Interviewer: The target is a DUF393 domain-containing protein from Pseudomonadota: MITVYYDGICSLCSREIAHYKKIAPPNIIRWVDVNKDTSELSNYGINQIDALKYLHVIDQSGQIKIGADAFELIWSLLPRWKFLSIIIRVPIVKYFAKYAYTFFANKRFSKAQHCQILLKSN

The starting binder is an antibody Fv: VH: QVQLVQSGAEVKKPGASVKVSCKASGYTFTNYVINWVRQAPRQGLEWMGMINPKYGKTRYAQKFKDRVTMTRDTSTSTVYMELSSLRSEDTAVYYCARGLTPRYPRALAYWGQGTLVTVSS VL: DIVMTQTPLSLSVTPGQPASISCRSSESLLGSNGDTYLYWYLHKPGQPPQLLIYLASNRFSGVPDRFSGSGSGTDFTLKISRVEAEDVGVYYCMQSRQLPRTFGGGTKVEIK

Predicted complex (target, then binder):
């Protein structure tokens, strides 16, 4: 079982995660909203700001996957999305996917009001 | 075997800084969080903070947040804890401790031998 | 911060007799995943602390069967079924439900 840490307030993120919840086989993915509970990631040194900015997944061995690597792992477990995990594993594709993900994630984070409020309180 | 070896005892004057090292062996260094815990004379154990050596990310107890810095050197499998603006109440034995497994990082399973830091005029 | 309260402050035990140490937390230590984040340590003179029990009830590798942990929520107990001379030291409970990790005040166990 892997654990996915997502932003439950972000409407785009929530819709995507809701779709994955519908199609995921039972008992292979545990979903945690980082707006409600940050205690699990904090024990890996990850604060709520980082967890809101980038998707984090803890794999079966207890290792952290972030961003594009996190999506690759999730897609590898979803029946209709497995081909995306195969495509993104190609080194050139992954390089560009990481770059694009980082740009999009930073832009989304800078515009999200709940994230900016959290920044000011920290 | 998992082993954490700390630097030797230190004597410091108030206002100085101390940097204690903790060298890890017997496991994959970057896979485990390292915590720092201290014990002042005739007192209990006090958690100071932790570092994830893979990313260098840290969490500090609020009491120490402005005075403590934790770093690591992955090439030597060593973590460091630096405490600045030392006071006499910082006299204590300082321990590094590793989590049980990557999946159970919250248990402090393997401890270093301790480093006595004495702060006196 | 979660406050951890241990009782008693000290125990003097005849060898071979049982001992029981209580730990109470100011907040529930139950995580959203169902784990209870309570840990027991023994700090012997001249040695670093050693882990005895993790997640309230699981013995760490190499810890004798005579040590057992129990409890849930906010009330926890460490039991030693037959105290031996090597069990002398100060016992601490610790919570990791929230950062900062916090320890109880300790219970000193001695042999009569």
């Amino acid at each position: 079982m892997i654990t996915v840490y997502y932003d439950g307030i972000c409407s785009l993120c929530s819709r995507e995660i809701a779709h994955y919840k519908k199609i995921a086989p039972p008992n292979i993915i545990r979903w945690v909203d980082v707006n409600k509970d940050t205690s699990e990631l904090s024990n890996y040194g990850i604060n709520q700001i980082d967890a809101l900015k980038y998707l984090h997944v803890i794999d079966q061995s207890g290792q952290i996957k972030i961003g594009a690597d996190a999506f690759e792992l999730i897609w590898s477990l979803l029946p209709r999305w497995k081909f995306l995990s195969i495509i993104i594993r190609v080194p050139i594709v992954k390089y560009f996917a990481k770059y694009a993900y980082t740009f999009f994630a930073n832009k989304r984070f800078s515009k999200a009001q709940h994230c900016q409020i959290l920044l000011k309180s920290n | 075997q998992v082993q954490l070896v700390q630097s030797g005892a230190e004597v410091k004057k108030p206002g100085a800084s101390v940097k204690v090292s903790c060298k890890a062996s017997g496991y994959t260094f970057t896979n485990y969080v390292i915590n720092w815990v201290r014990q002042a004379p005739r007192q209990g154990l006090e958690w100071m903070g932790m570092i994830n050596p893979k990313y260098g990310k840290t969490r500090y107890a609020q009491k120490f947040k402005d005075r403590v810095t934790m770093t690591r050197d992955t090439s030597t499998s060593t973590v460091y804890m630096e405490l600045s603006s030392l006071r006499s109440e910082d006299t204590a034995v300082y321990y590094c401790a590793r989590g049980l497994t990557p999946r159970y990082p919250r248990a402090l399973a393997y401890w270093g031998q301790g480093t006595l830091v004495t702060v006196s005029s | 911060d979660i406050v951890m309260t241990q009782t008693p402050l000290s125990l003097s035990v005849t060898p071979g007799q049982p001992a029981s140490i209580s730990c109470r937390s100011s907040e529930s230590l139950l995580g959203s995943n169902g784990d209870t984040y309570l840990y027991w340590y023994l700090h012997k003179p001249g040695q670093p602390p050693q882990l005895l029990i993790y997640l309230a009830s699981n013995r760490f590798s190499g810890v004798p069967d005579r040590f057992s942990g129990s409890g849930s929520g906010t009330d926890f107990t460490l039991k030693i079924s037959r105290v031996e001379a090597e069990d002398v030291g100060v016992y601490y409970c610790m919570q990791s439900r929230q950062l900062p990790r916090t320890f109880g005040g300790g219970t000193k166990v001695e042999i009569k």

Where do they meet?

Designer: Antibody residues carry HC or LC, for heavy or light chain, and are numbered sequentially along each chain; unprefixed residues are the target's. Both chains gather around a helix bearing S42, N43 and Y44. HC loops also reach D50 and the stretch from D59 to I66, while LC loops cover D37, S39 and E40. Every structure and change in binding here is predicted, not measured.

Interviewer: HC K54, in CDR-H2, grazes Q63 and I64. Is HC K54Q harmful or helpful?

Designer: Neither, the prediction suggests. Glutamine only brushes I64, so probably adds little. The starting antibody remains the working design.

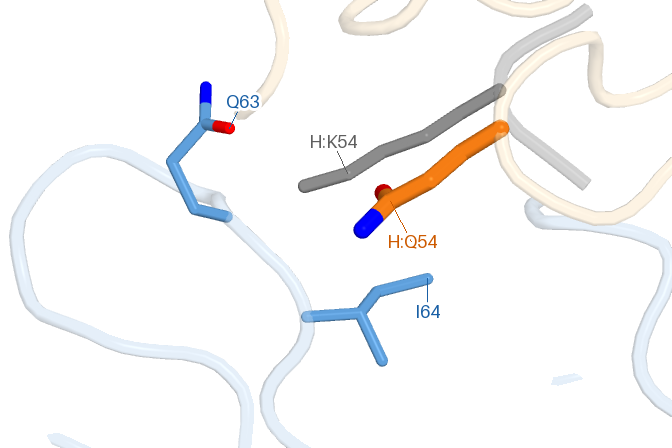
HC K54Q near Q63 and I64, with the old side chain gray, the new one orange and target residues blue. Dashes in these pictures mark polar contacts in a single prediction; some don't hold up in repeat predictions, and the text doesn't count them.

Interviewer: HC N52 rests against Y44 and hydrogen-bonds to its backbone. Does HC N52R favour binding or disfavour it?

Designer: Strongly disfavours it, as modelled. The mutant cannot be placed reliably. Arginine may be too long for a spot where asparagine fits closely.

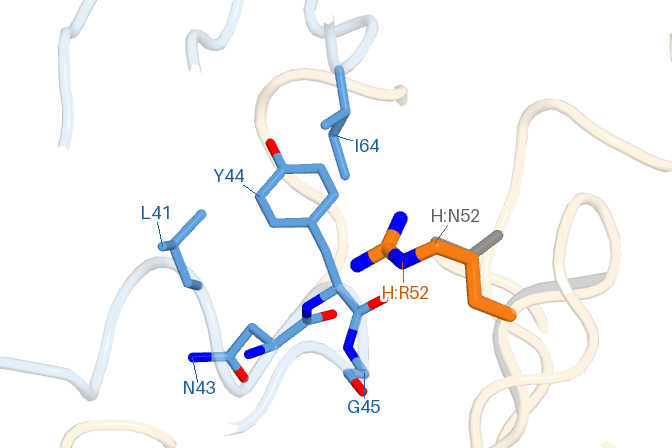
HC N52R overlaid on the earlier pose, near N43, Y44 and G45.

Interviewer: HC V33 contacts Y44, HC R106 contacts N43, and LC S96 skims N43. What is the expected affinity change for HC V33I + HC R106H + LC S96N?

Designer: A decrease. Histidine adds a bond to the N43 backbone and the other two keep their contacts, but HC N52 and HC R103 lose some of theirs. Those losses may matter, though no single mutation can be blamed.

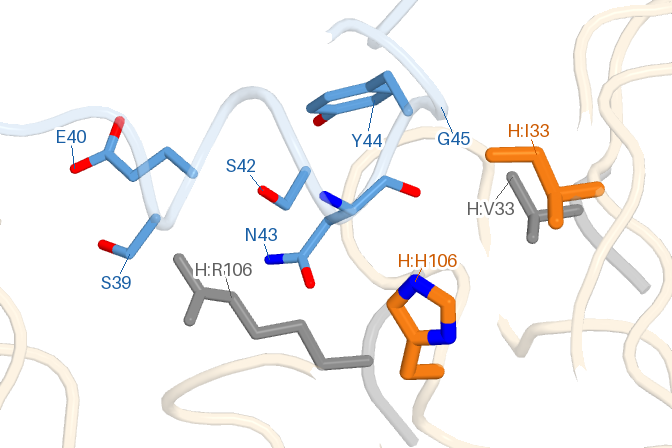
HC R106H + HC V33I around N43 and Y44.

Interviewer: HC K54 grazes Q63 and I64, HC K57 touches G45 and salt-bridges D50, and HC R106 meets N43. Is HC K54Q + HC K57R + HC R106D harmful or helpful?

Designer: Helpful, by prediction, and this becomes the working design. Glutamine lies against I64 and bonds to its backbone, arginine reaches I46 and bonds to H56, and aspartate bonds to N43. HC R59 gains hydrogen bonds too. The richer polar network plausibly explains it; HC K54Q alone is not enough.

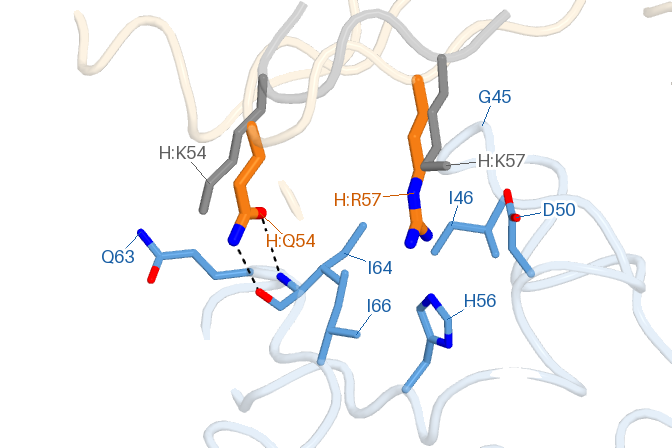
HC K57R + HC K54Q near I46, D50, H56 and I64.

Interviewer: HC Y104, in CDR-H3, has no lasting target contact. Does HC Y104R favour binding or disfavour it?

Designer: Favours it, as computed, so it joins the working design. Arginine stays off the target too. Elsewhere HC M50 gains Y44 and LC S96 bonds to N43, while HC P102 loses its hold. The contacts offer no clear explanation.

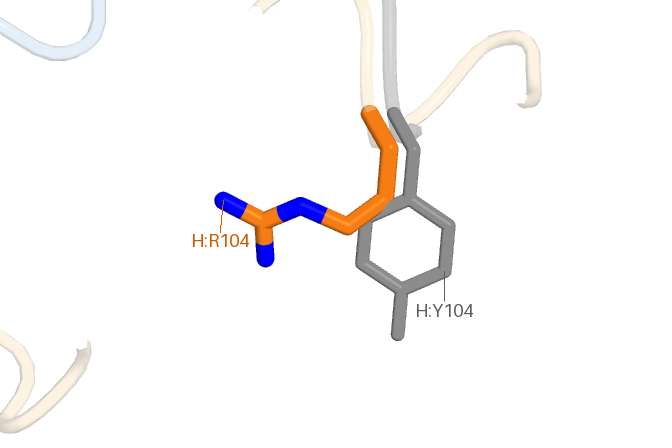
HC Y104R, with no target residue close enough to draw.

Interviewer: HC N31, in CDR-H1, now hydrogen-bonds to Q63. What affinity change is expected for HC N31E?

Designer: None to speak of. Glutamate leans on Q63 without that bond, suggesting it contributes little.

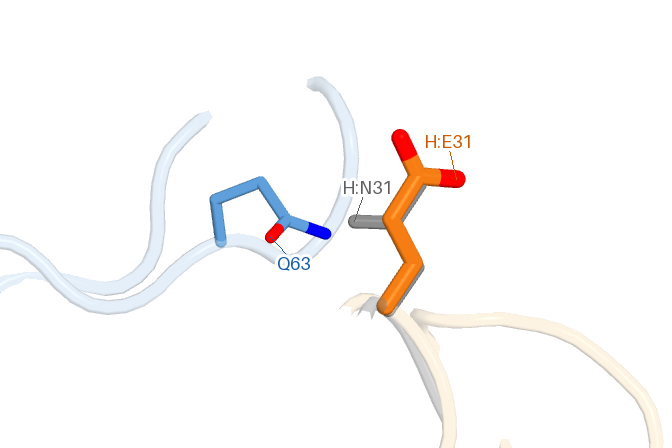
HC N31E beside Q63.

Interviewer: HC Y55 lies against I64 and I66 and bonds to the I64 backbone; HC P105 sits on N43 and Y44. Is HC Y55I + HC P105Y harmful or helpful?

Designer: Very harmful, the prediction says. Both replacements hardly reach the target, and HC M50 loses N43 and Y44. Branched isoleucine may fit poorly, or the loop may need proline's rigidity.

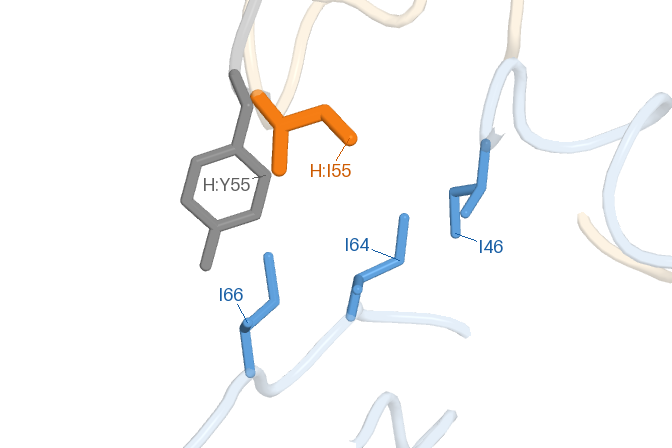
HC Y55I near I46, I64 and I66.

Interviewer: Take that same HC tyrosine, plus LC Y37, which brushes E40 and N43. Does HC Y55L + LC Y37S favour binding or disfavour it?

Designer: Neither, it seems from the modelling. Leucine settles against I46 and I64, while serine makes no lasting contact. Hydrophobic packing may offset the lost hydrogen bond.

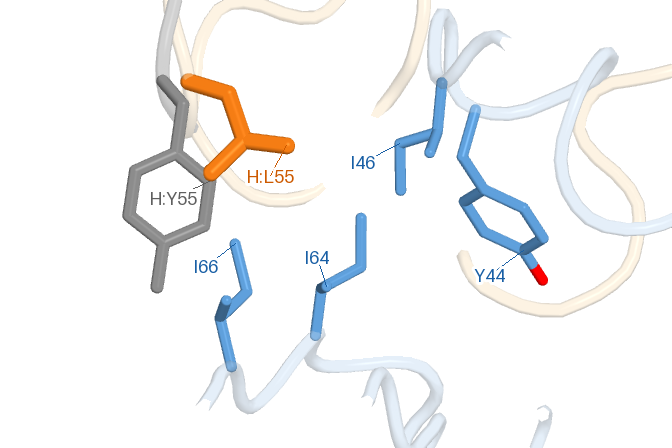
HC Y55L near Y44, I46, I64 and I66.

Interviewer: HC R57 engages I46 and H56, HC R103 bonds to Y44 and the D59 backbone, and HC D106 touches N43. What is the expected affinity change for HC R57S + HC R103Q + HC D106Y?

Designer: A large decrease, with no trustworthy structure to inspect. Removing two hydrogen-bonding arginines while adding bulk beside N43 may be too much together.

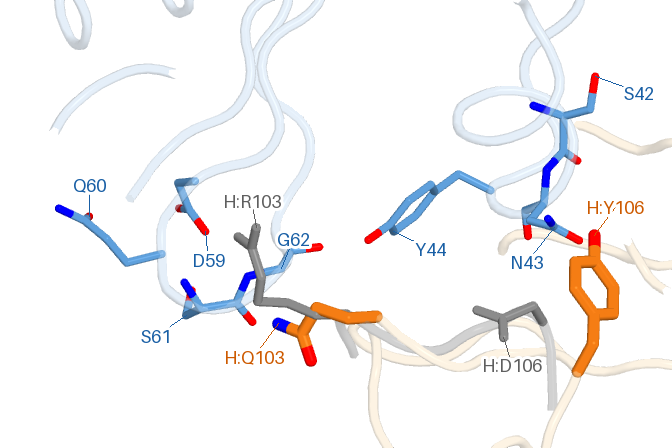
HC R103Q + HC D106Y overlaid on the earlier pose, near N43, Y44 and D59.

Interviewer: HC P53 has no regular target partner, and HC Y55 still holds I64 and I66. Is HC P53I + HC Y55L harmful or helpful?

Designer: Helpful, as predicted; both enter the working design. Leucine again meets I46 and I64, HC R57 salt-bridges D50, and LC N33 bonds to E40. Isoleucine stays off the target and might adjust the loop, but its contribution is not isolated.

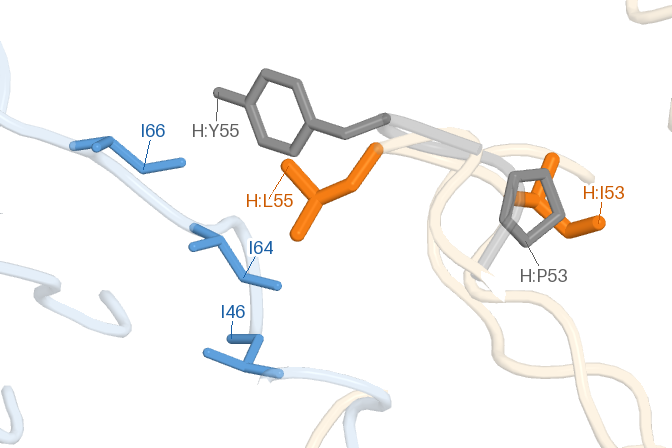
HC Y55L + HC P53I with I46, I64 and I66.

Interviewer: HC L55 touches I46 and I64, HC R103 bonds to T3, Y44 and D59, and HC D106 meets N43. Does HC L55Y + HC R103G + HC D106E favour binding or disfavour it?

Designer: Disfavours it, by prediction. Tyrosine recovers its old contacts and glutamate keeps N43, but glycine retains only the backbone's bond to Y44. HC Q54 also loses I64, and HC R57 loses H56. The thinner hydrogen bonding is a likely cause.

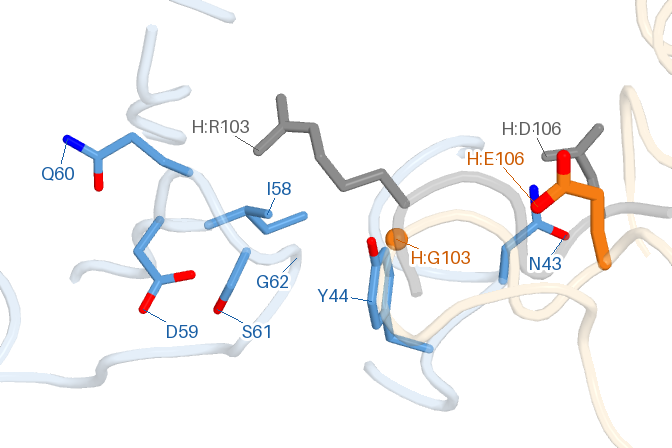
HC R103G + HC D106E near N43, Y44 and D59.

Interviewer: HC M50 rests on N43, and LC N33 bonds to E40. What affinity change is expected for HC M50W + LC N33Y?

Designer: A decrease. Tryptophan shifts to S42 and G45, and tyrosine to V32, D33 and D37. The rings may displace neighbours: HC L55 and HC R59 lose packing, and LC D35 approaches the similarly charged E40.

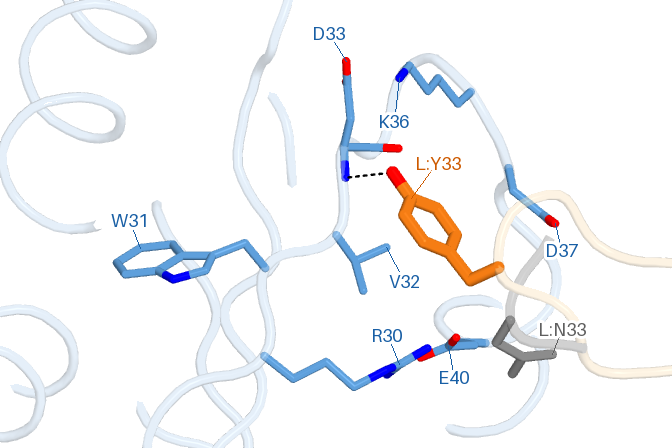
LC N33Y near V32, D33, D37 and E40.

Interviewer: HC R103 holds T3, Y44 and D59, while HC P105 covers N43 and Y44. Is HC R103Y + HC P105W harmful or helpful?

Designer: Harmful, as computed. Yet tyrosine contacts I58 and bonds along the backbone from Q60 to G62, and tryptophan adds I64. Broader contact apparently fails to replace arginine's bonds or proline's shape.

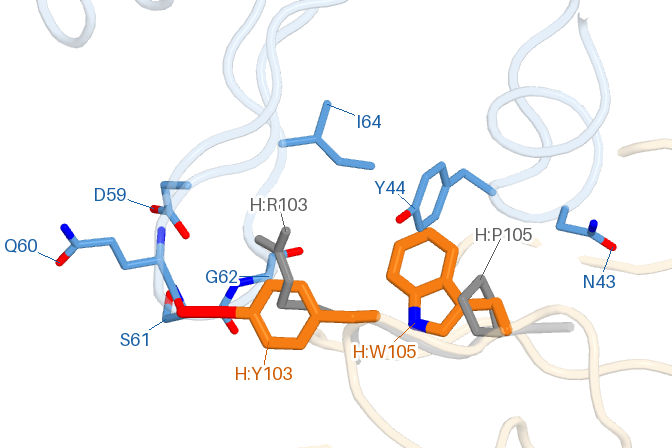
HC R103Y + HC P105W near Y44, Q60, S61, G62 and I64.

Interviewer: HC Q54 touches I64 and bonds to its backbone; LC L99 lies on S42. Does HC Q54I + LC L99H favour binding or disfavour it?

Designer: Disfavours it, as modelled. Isoleucine, whose side chain cannot hydrogen-bond, leaves the target, and histidine only skims S42. Either loss could be responsible.

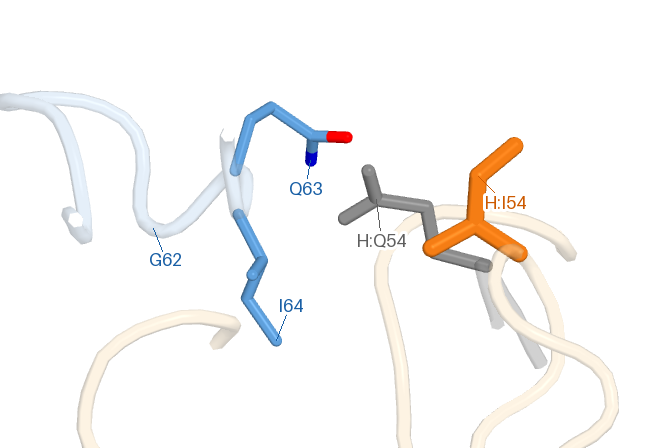
HC Q54I near G62, Q63 and I64.

Interviewer: HC N31 now just grazes Q63. What is the expected affinity change for HC N31D?

Designer: Essentially none. Aspartate bonds to Q63, but that bond again seems to count for little.

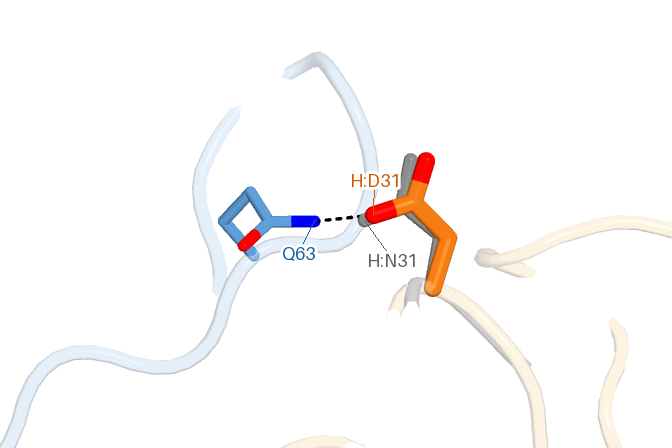
HC N31D beside Q63.

Interviewer: LC S32 bonds to D37, and the LC S96 backbone to N43. Is LC S32D + LC S96H harmful or helpful?

Designer: Neither, by prediction, so the working design stands. Aspartate keeps the backbone bond but brings its negative charge beside D37. Histidine's bond to N43 and new bonds from LC R101 to S42 may balance the repulsion.

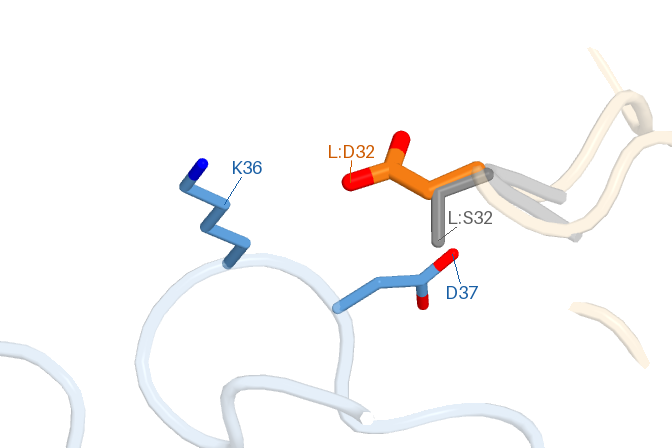
LC S32D near K36 and D37.

Interviewer: Which design comes out best overall?

Designer: The one carrying HC P53I + HC K54Q + HC Y55L + HC K57R + HC Y104R + HC R106D. Its interface is confidently modelled, and it is predicted to bind far better than the start: VH: QVQLVQSGAEVKKPGASVKVSCKASGYTFTNYVINWVRQAPRQGLEWMGMINIQLGRTRYAQKFKDRVTMTRDTSTSTVYMELSSLRSEDTAVYYCARGLTPRRPDALAYWGQGTLVTVSS VL: DIVMTQTPLSLSVTPGQPASISCRSSESLLGSNGDTYLYWYLHKPGQPPQLLIYLASNRFSGVPDRFSGSGSGTDFTLKISRVEAEDVGVYYCMQSRQLPRTFGGGTKVEIK

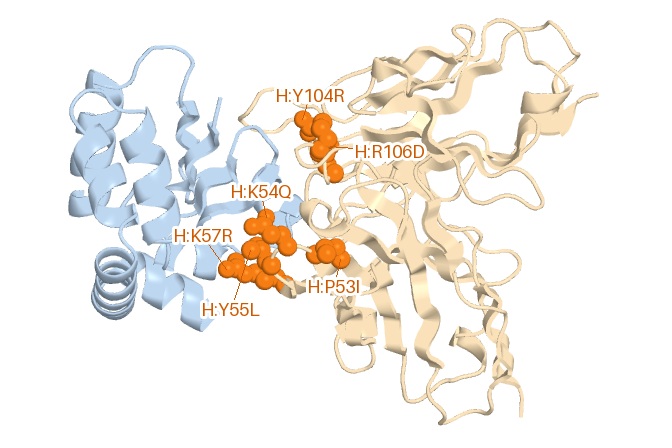
The final complex, target pale blue and binder pale orange, with mutated side chains as orange spheres.

Interviewer: What does this target want from a binder?

Designer: The predictions favour a close fit around N43 and Y44: a short polar side chain at HC N52, compact packing from HC V33, HC M50, HC P105 and HC D106, and a hydrogen bond from LC R101. Nearby, they favour hydrophobic HC L55 against I46 and I64, and an amide at HC Q54 for the I64 backbone. Long arginines suit HC R57, reaching D50 and H56, and HC R103, reaching T3 and D59. Small polar LC S32 and LC N33 meet D37 and E40. Positions off the interface can matter too, as HC Y104R shows.

They argue against arginine at HC 52. Less certainly, because those mutations come in combinations, they also argue against giving up HC R103 or HC Q54, or crowding the central helix with aromatic rings at HC 50, 105 or 106.